Engineer: How does a nanobody grip a site that combines an exposed strand edge with a helix mixing greasy and charged side chains? The target is a bacterial RelE/ParE family toxin from a type II toxin-antitoxin system.

Target sequence: MTGSMQIAFLETAQGELDGAIEYYNRERHSLGDEFLIEVLRALDRIAAFPEAWPQFSTRTRRCLLKRFPYGIIYQYSGNSILVIAVAHLHRKPDYWKRRHRV

Starting nanobody: QVQLAETGGGLVQPGGARTLSCAASESIFNFQLLGWYRQAPGKPRELVAEIFPGDVTNYGDSLKGRFTISRDNAANTVNLQMNNLAPEDTALYYCNAMRLRGGIFTAYWGQGTQVTVSS

The predicted pose of the binder on its target:
């Protein structure tokens, strides 16, 4: 018997992830793959412990990556987790606030 | 729905070897990360080995040199070869697969297969 868990991305957050992967791959061979791996591991921890990360706004929490200047901004409500942004730490702090009213 | 099935566990003597196999219900090339984790009683689950596209691998800190992860494309399995087993390797071993597709991250886990190294 097996189990699974899911985290959804807003389309704009997926675009941010894809863009970051592409940027790092241009900077150094396979660096974008390393970025993606760290993101996947962070998502696995978020799914296992969705309330372990500090609140970032009223309805969001932020998981900071260690090796890369990015945070995963997500909402946790009921049984679901939604990634609102994959945000470079040097962008304006609230550029994502109009995404998804929840 | 993706299913992961582990086989190859059981009793083994110290110094022995064992190969664990994880069969997936769909192509293993559909996943960005495949791996093995283990959990001993009273301890947190820990990474044993992982493999991603291009056959790049990573191992838990104490396990490199004794354990080898690989893909068997013909069998559609992810295998863990374990050598020189010791009682501290006794644990429930889990297969894990991670996919990000169409804006959805999904992590899949098998039920686990028990490896017991006699003392």
């Amino acid at each position: 018997m097996t189990g699974s868990m899911q985290i959804a991305f807003l389309e704009t957050a997926q675009g941010e992830l894809d863009g970051a992967i592409e940027y790092y791959n241009r900077e150094r061979h396979s660096l974008g793959d390393e970025f993606l791996i760290e993101v996947l591991r962070a998502l696995d921890r978020i799914a296992a412990f969705p309330e372990a990360w500090p609140q970032f706004s009223t309805r969001t929490r932020r998981c900071l990556l260690k090796r890369f200047p990015y945070g995963i901004i997500y909402q946790y409500s009921g049984n679901s987790i939604l990634v609102i942004a994959v945000a470079h730490l040097h962008r304006k702090p609230d550029y994502w606030k109009r995404r998804h009213r929840v | 729905q993706v299913q992961l099935a582990e086989t190859g566990g059981g009793l083994v003597q110290p110094g022995g070897a064992r190969t664990l196999s994880c069969a997936a219900s769909e192509s293993i090339f559909n996943f960005q990360l495949l791996g093995w984790y283990r959990q001993a009683p009273g301890k947190p689950r820990e990474l044993v080995a992982e493999i991603f596209p291009g056959d790049v691998t990573n191992y838990g800190d104490s396990l490199k040199g004794r354990f080898t992860i690989s893909r068997d494309n013909a069998a559609n399995t992810v295998n863990l070869q374990m050598n020189n087993l010791a009682p501290e390797d006794t644990a429930l071993y889990y297969c894990n697969a991670m996919r990000l597709r169409g804006g959805i991250f999904t992590a899949y886990w098998g039920q686990g297969t028990q490896v017991t190294v006699s003392s």

Analyst: Every structure and binding effect here is a computational prediction, with no measurement behind it. Numbering runs sequentially along each chain, not by an antibody scheme. Initially, the binder's CDR3 pairs backbone to backbone with target Met5, Ile7 and Phe9. Its Phe105 lies against target Ile7, Leu40, Leu43 and Asp44, while in CDR2, Glu50 forms a salt bridge with target Arg41.

Engineer: What happens with p.Phe52Trp and p.Ile104Ser in the binder?

Analyst: The design ranks far lower than the start. Phe52 in CDR2 normally touches target Ile37, and Ile104 in CDR3 covers target Gln6 and Ala8. The variant has no reliable pose, so neither substitution can be singled out.

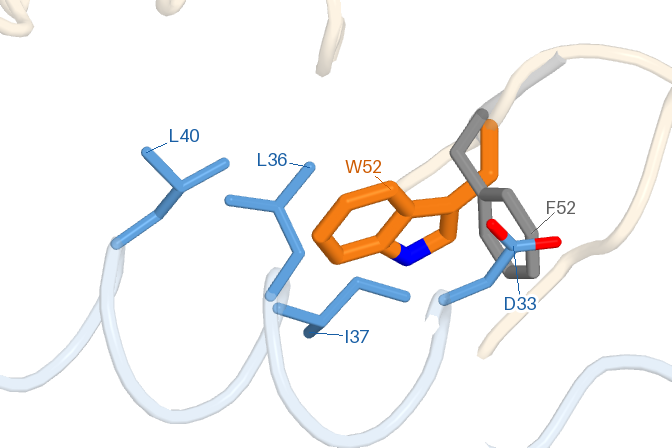
Binder p.Phe52Trp overlaid on the earlier pose near target Leu36, Ile37 and Leu40, with the old side chain gray, the new one orange and target residues blue. These views use one predicted model apiece and draw its polar contacts as dashes; the description keeps to bonds found in a majority of the models.

Engineer: And p.Met98Tyr in CDR3?

Analyst: The modelled interaction is essentially unchanged. Tyrosine keeps methionine's contacts with target Leu40 and Asp44 and adds a hydrogen bond to Asp44, without evident benefit. The start remains the current lead.

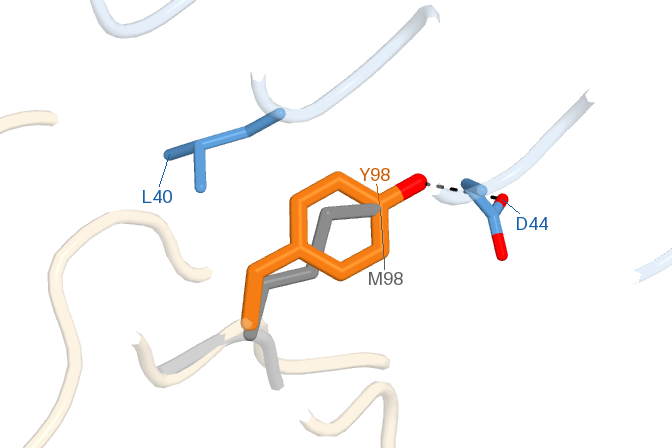
Binder p.Met98Tyr beside target Leu40 and Asp44.

Engineer: What about p.Phe105Trp, in the same loop?

Analyst: It outperforms the start in silico and becomes the current lead. Tryptophan keeps the backbone bond to target Ile7 and trades contact with Asp44 for Phe9, so the larger ring may fill this hydrophobic patch better. Binder Tyr37 gains a hydrogen bond to target Asp44, although binder Leu100 and Gly103 lose hold of target Phe9.

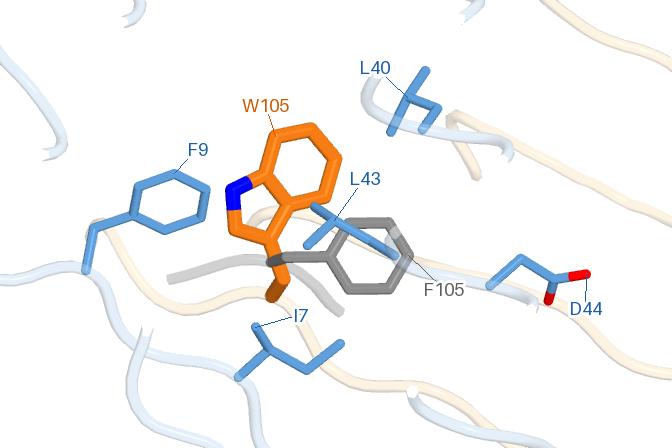
Binder p.Phe105Trp among target Ile7, Phe9, Leu40, Leu43 and Asp44.

Engineer: How does p.Phe52Ala with p.Ala107Pro compare?

Analyst: It is a much poorer predicted binder, with no dependable placement. Alanine removes a ring now touching target Ile37, Leu40 and Arg41. Proline lacks the amide hydrogen used in strand pairing, which could disrupt CDR3's bond to target Met5. Either might be responsible.

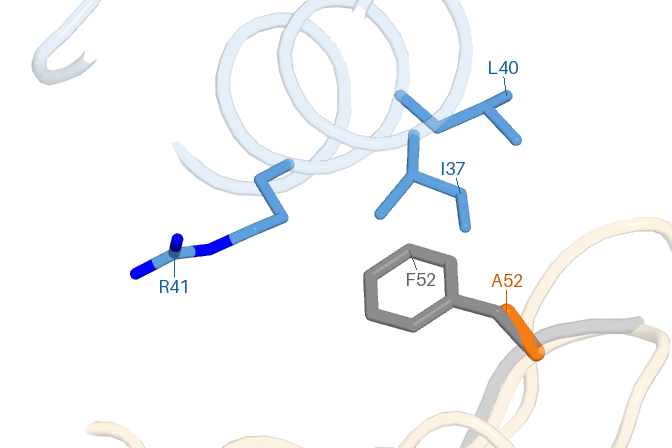
Binder p.Phe52Ala overlaid on the earlier pose near target Ile37, Leu40 and Arg41.

Engineer: What of p.Leu33Phe, p.Ile104Arg and p.Thr106Ile together?

Analyst: That design underperforms badly in silico. In the current lead, CDR1's Leu33 meets target Asp44, Ile104 meets target Gln6 and Ala8, and Thr106 only grazes the target strand. The replacements are bulkier, but without a trustworthy pose the cause stays open.

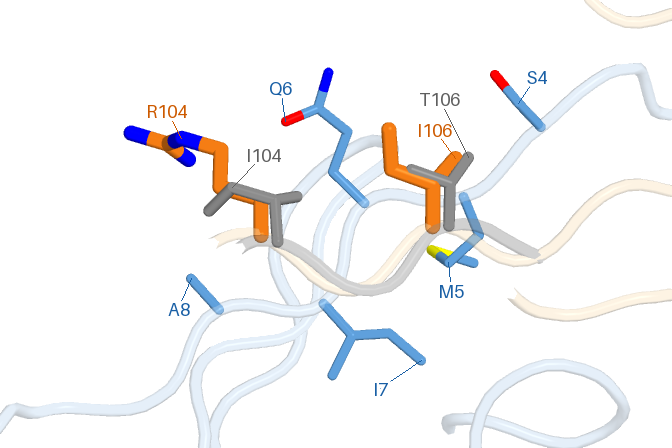
Binder p.Ile104Arg and p.Thr106Ile along target Ser4 through Ala8.

Engineer: And p.Glu50Tyr with p.Phe52Trp?

Analyst: The modelled interaction gets far weaker, and no convincing complex emerges. Tyrosine cannot form Glu50's salt bridge with target Arg41, and tryptophan might crowd the helix around target Ile37 and Leu40. Their effects cannot be separated.

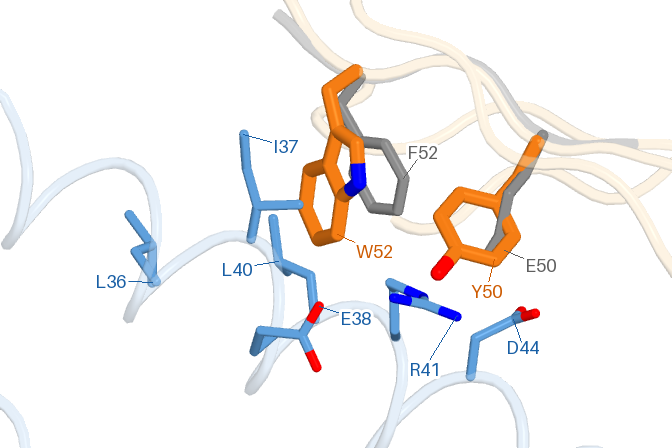
Binder p.Glu50Tyr and p.Phe52Trp overlaid on the earlier pose near target Ile37, Leu40, Arg41 and Asp44.

Engineer: How do p.Asn58Asp and p.Trp105Tyr fare?

Analyst: This design ranks higher, and both substitutions carry forward. In CDR2, Asn58's hydrogen bond to target Arg41 gives way to Asp58's salt bridges with target Arg41 and Arg45, while binder Glu50 loses its bridge to Arg41. Tyr105 retains target Phe9, Leu40, Leu43 and the Ile7 backbone bond, but loses side-chain contact with Ile7. Charge matching plausibly helps, though it isn't isolated.

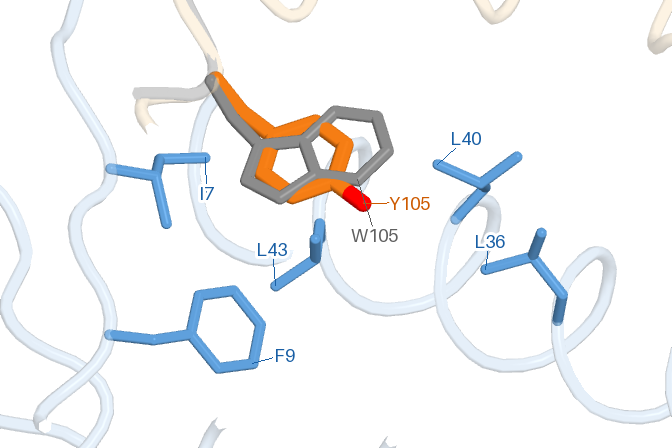
Binder p.Trp105Tyr near target Ile7, Phe9, Leu40 and Leu43.

Engineer: What about p.Leu33Gln, p.Val56Ser and p.Ala107Ile?

Analyst: The result is a better predicted binder and becomes the current lead. Ile107 keeps alanine's backbone bond and adds hydrophobic contact with target Met5, Ile7 and Ala47, as binder Trp109 withdraws from Met5 and Ala47. Gln33 leaves target Leu40 but stays beside Asp44, a reasonable neighbor for a polar group. Ser56 only skims target Ile37, where valine rested. The credit belongs to the combination.

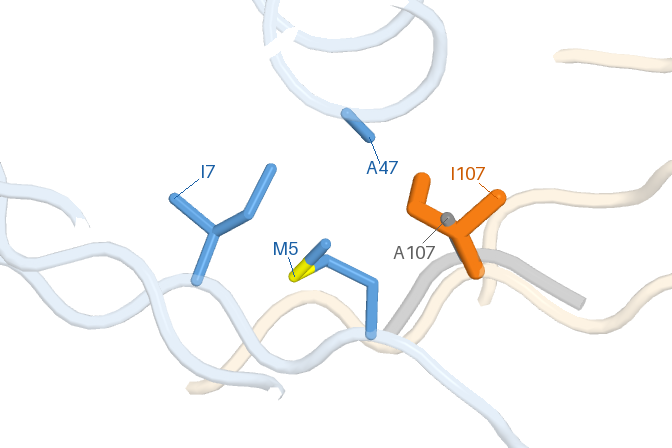
Binder p.Ala107Ile beside target Met5, Ile7 and Ala47.

Engineer: And p.Asn96Lys with p.Thr106Leu, both in CDR3?

Analyst: This pair is expected to be a much weaker binder. Asn96 normally hydrogen-bonds to target Asp44, and Thr106 touches target Gln6. Lysine might seem suited to an aspartate, but no credible pose remains to show which substitution is at fault.

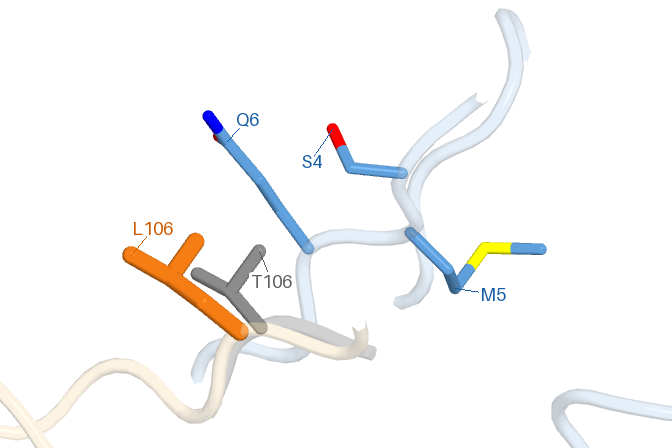
Binder p.Thr106Leu near target Ser4, Met5 and Gln6.

Engineer: What do p.Phe52Gln and p.Ile104Tyr do?

Analyst: Together they rank below the current lead. Gln52 hydrogen-bonds to the backbone of target Ile37 but gives up the ring's contacts with Leu40 and Arg41. Tyr104 touches target Ala8 instead of Gln6, and binder Glu50 replaces Asp58 as Arg41's salt-bridge partner. Reduced hydrophobic cover on the helix is one possible cost.

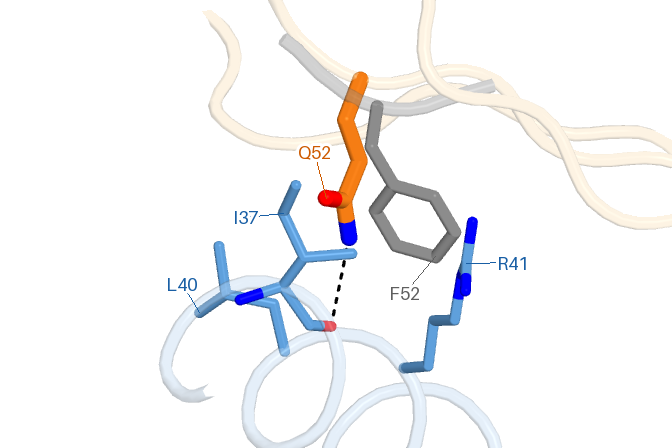
Binder p.Phe52Gln near target Ile37, Leu40 and Arg41.

Engineer: How about p.Gln32Ile, p.Ser56Gly and p.Asp58Ser?

Analyst: The modelled interaction gets weaker. CDR1's Ile32 touches target Leu40 as glutamine does, and Gly56 has no steady contact. Ser58 offers a hydrogen bond to target Arg41 in place of bridges to Arg41 and Arg45. Losing that charge may matter most, even though binder Glu50 picks up Arg41.

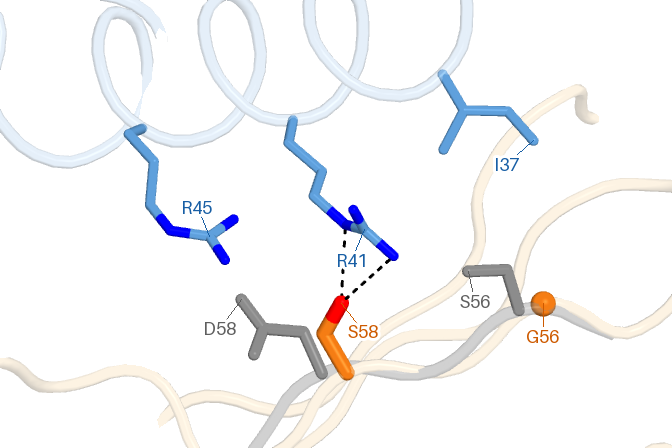
Binder p.Asp58Ser and p.Ser56Gly near target Ile37, Arg41 and Arg45.

Engineer: What does p.Glu50Val do alone?

Analyst: It ranks far lower, and the pose becomes uncertain. Glu50 sits near the like charge of target Asp44 but forms a salt bridge with target Arg45. Valine removes both interactions, suggesting that the attraction outweighs the repulsion.

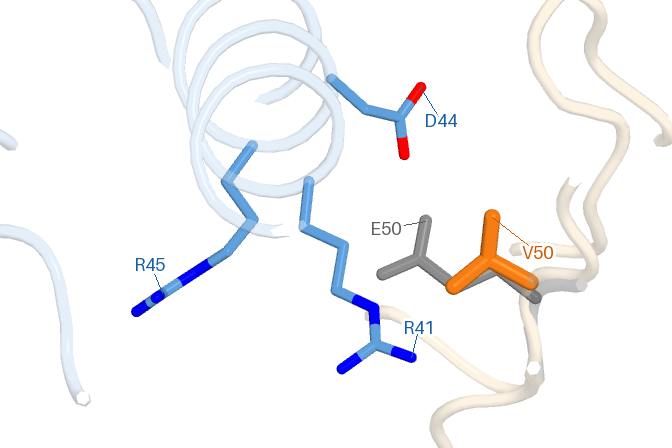
Binder p.Glu50Val near target Arg41, Asp44 and Arg45.

Engineer: And p.Ile107Trp?

Analyst: It underperforms the current lead in silico. The backbone bond survives, and tryptophan reaches target Leu43 and hydrogen-bonds to Asp44, but side-chain contact with Met5 disappears. Binder Met98, Tyr108 and Trp109 also lose contacts, so the ring may be too large for this spot.

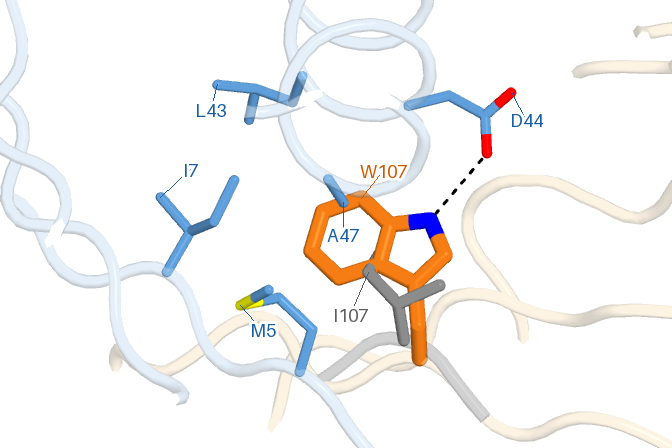
Binder p.Ile107Trp among target Met5, Ile7, Leu43, Asp44 and Ala47.

Engineer: What about p.Glu50Phe?

Analyst: A far poorer predicted binder results. Phenylalanine rests against target Arg41 and Asp44, and binder Gln33 gains hydrogen bonds, but target Arg45 loses its bridges to both binder positions 50 and 58. As with valine, the missing acid is the likely explanation.

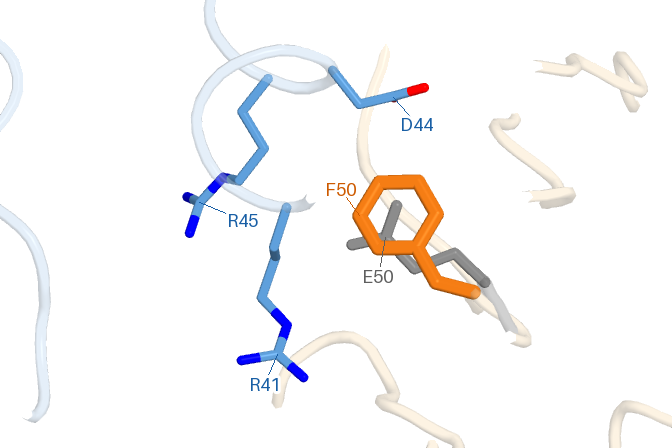
Binder p.Glu50Phe near target Arg41, Asp44 and Arg45.

Engineer: How do p.Asp58Asn, p.Gly103Asp and p.Ile107Leu compare?

Analyst: The design ranks much lower, with no reliable docking. It neutralizes the acid facing target Arg41 and Arg45, adds charge at a CDR3 glycine that brushes target Ile7, and reshapes the side chain against target Met5 and Ala47. Any could contribute.

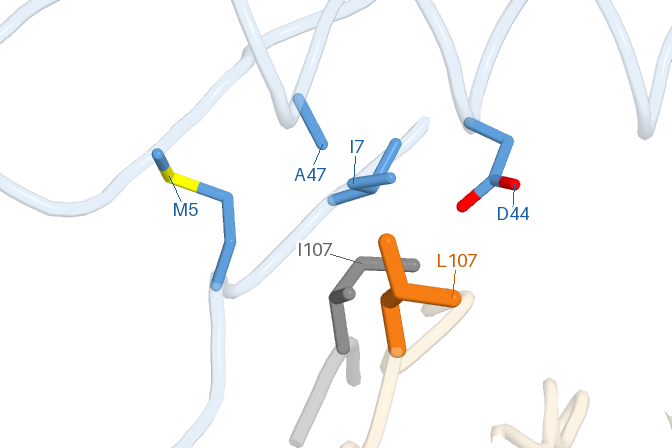
Binder p.Ile107Leu near target Met5, Ile7, Asp44 and Ala47.

Engineer: And p.Asn96Tyr?

Analyst: The modelled interaction weakens sharply. Tyrosine touches target Asp44 without asparagine's hydrogen bond, and binder Met98 loses target Leu40. Together with the lysine-containing design, this suggests a need for a compact polar side chain here.

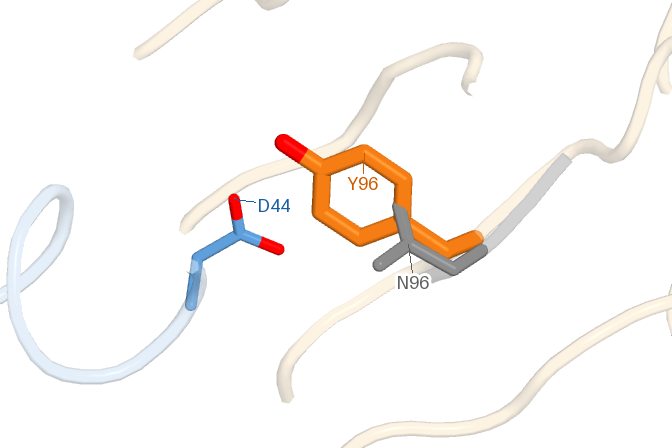
Binder p.Asn96Tyr beside target Asp44.

Engineer: Which design is best overall?

Analyst: The one carrying p.Leu33Gln, p.Val56Ser, p.Asn58Asp, p.Phe105Tyr and p.Ala107Ile. It ranks far above the start, with a confidently predicted interface.

Its sequence: QVQLAETGGGLVQPGGARTLSCAASESIFNFQQLGWYRQAPGKPRELVAEIFPGDSTDYGDSLKGRFTISRDNAANTVNLQMNNLAPEDTALYYCNAMRLRGGIYTIYWGQGTQVTVSS

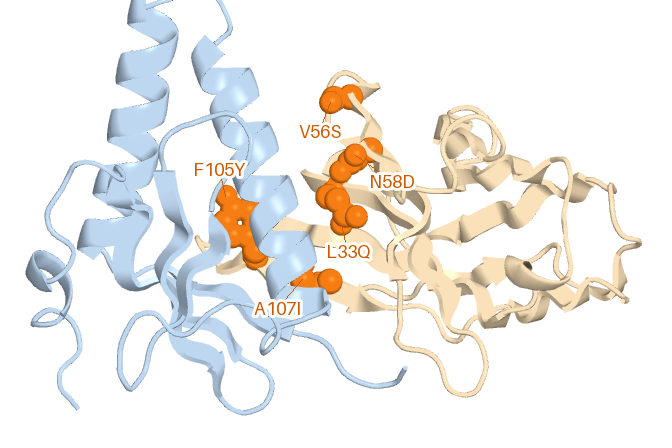
The final complex, with the target pale blue, the binder pale orange and side chains differing from the start as orange spheres.

Engineer: So what does this target want from a binder?

Analyst: The predictions favor CDR3 backbone pairing with target Met5 and Ile7, supported by an aromatic at binder position 105 over target Phe9, Leu40 and Leu43, and isoleucine at 107 against target Met5, Ile7 and Ala47. Along the helix, they favor acids at binder positions 50 and 58 for target Arg41 and Arg45, binder Asn96 and Tyr37 hydrogen-bonding to target Asp44, and binder Phe52 covering target Ile37 and Leu40.

Single substitutions argue against hydrophobic replacements for Glu50 and against bulky rings at 96 or 107. Replacing Phe52 or neutralizing Asp58 also looks unfavorable, though that evidence comes only from combined substitutions.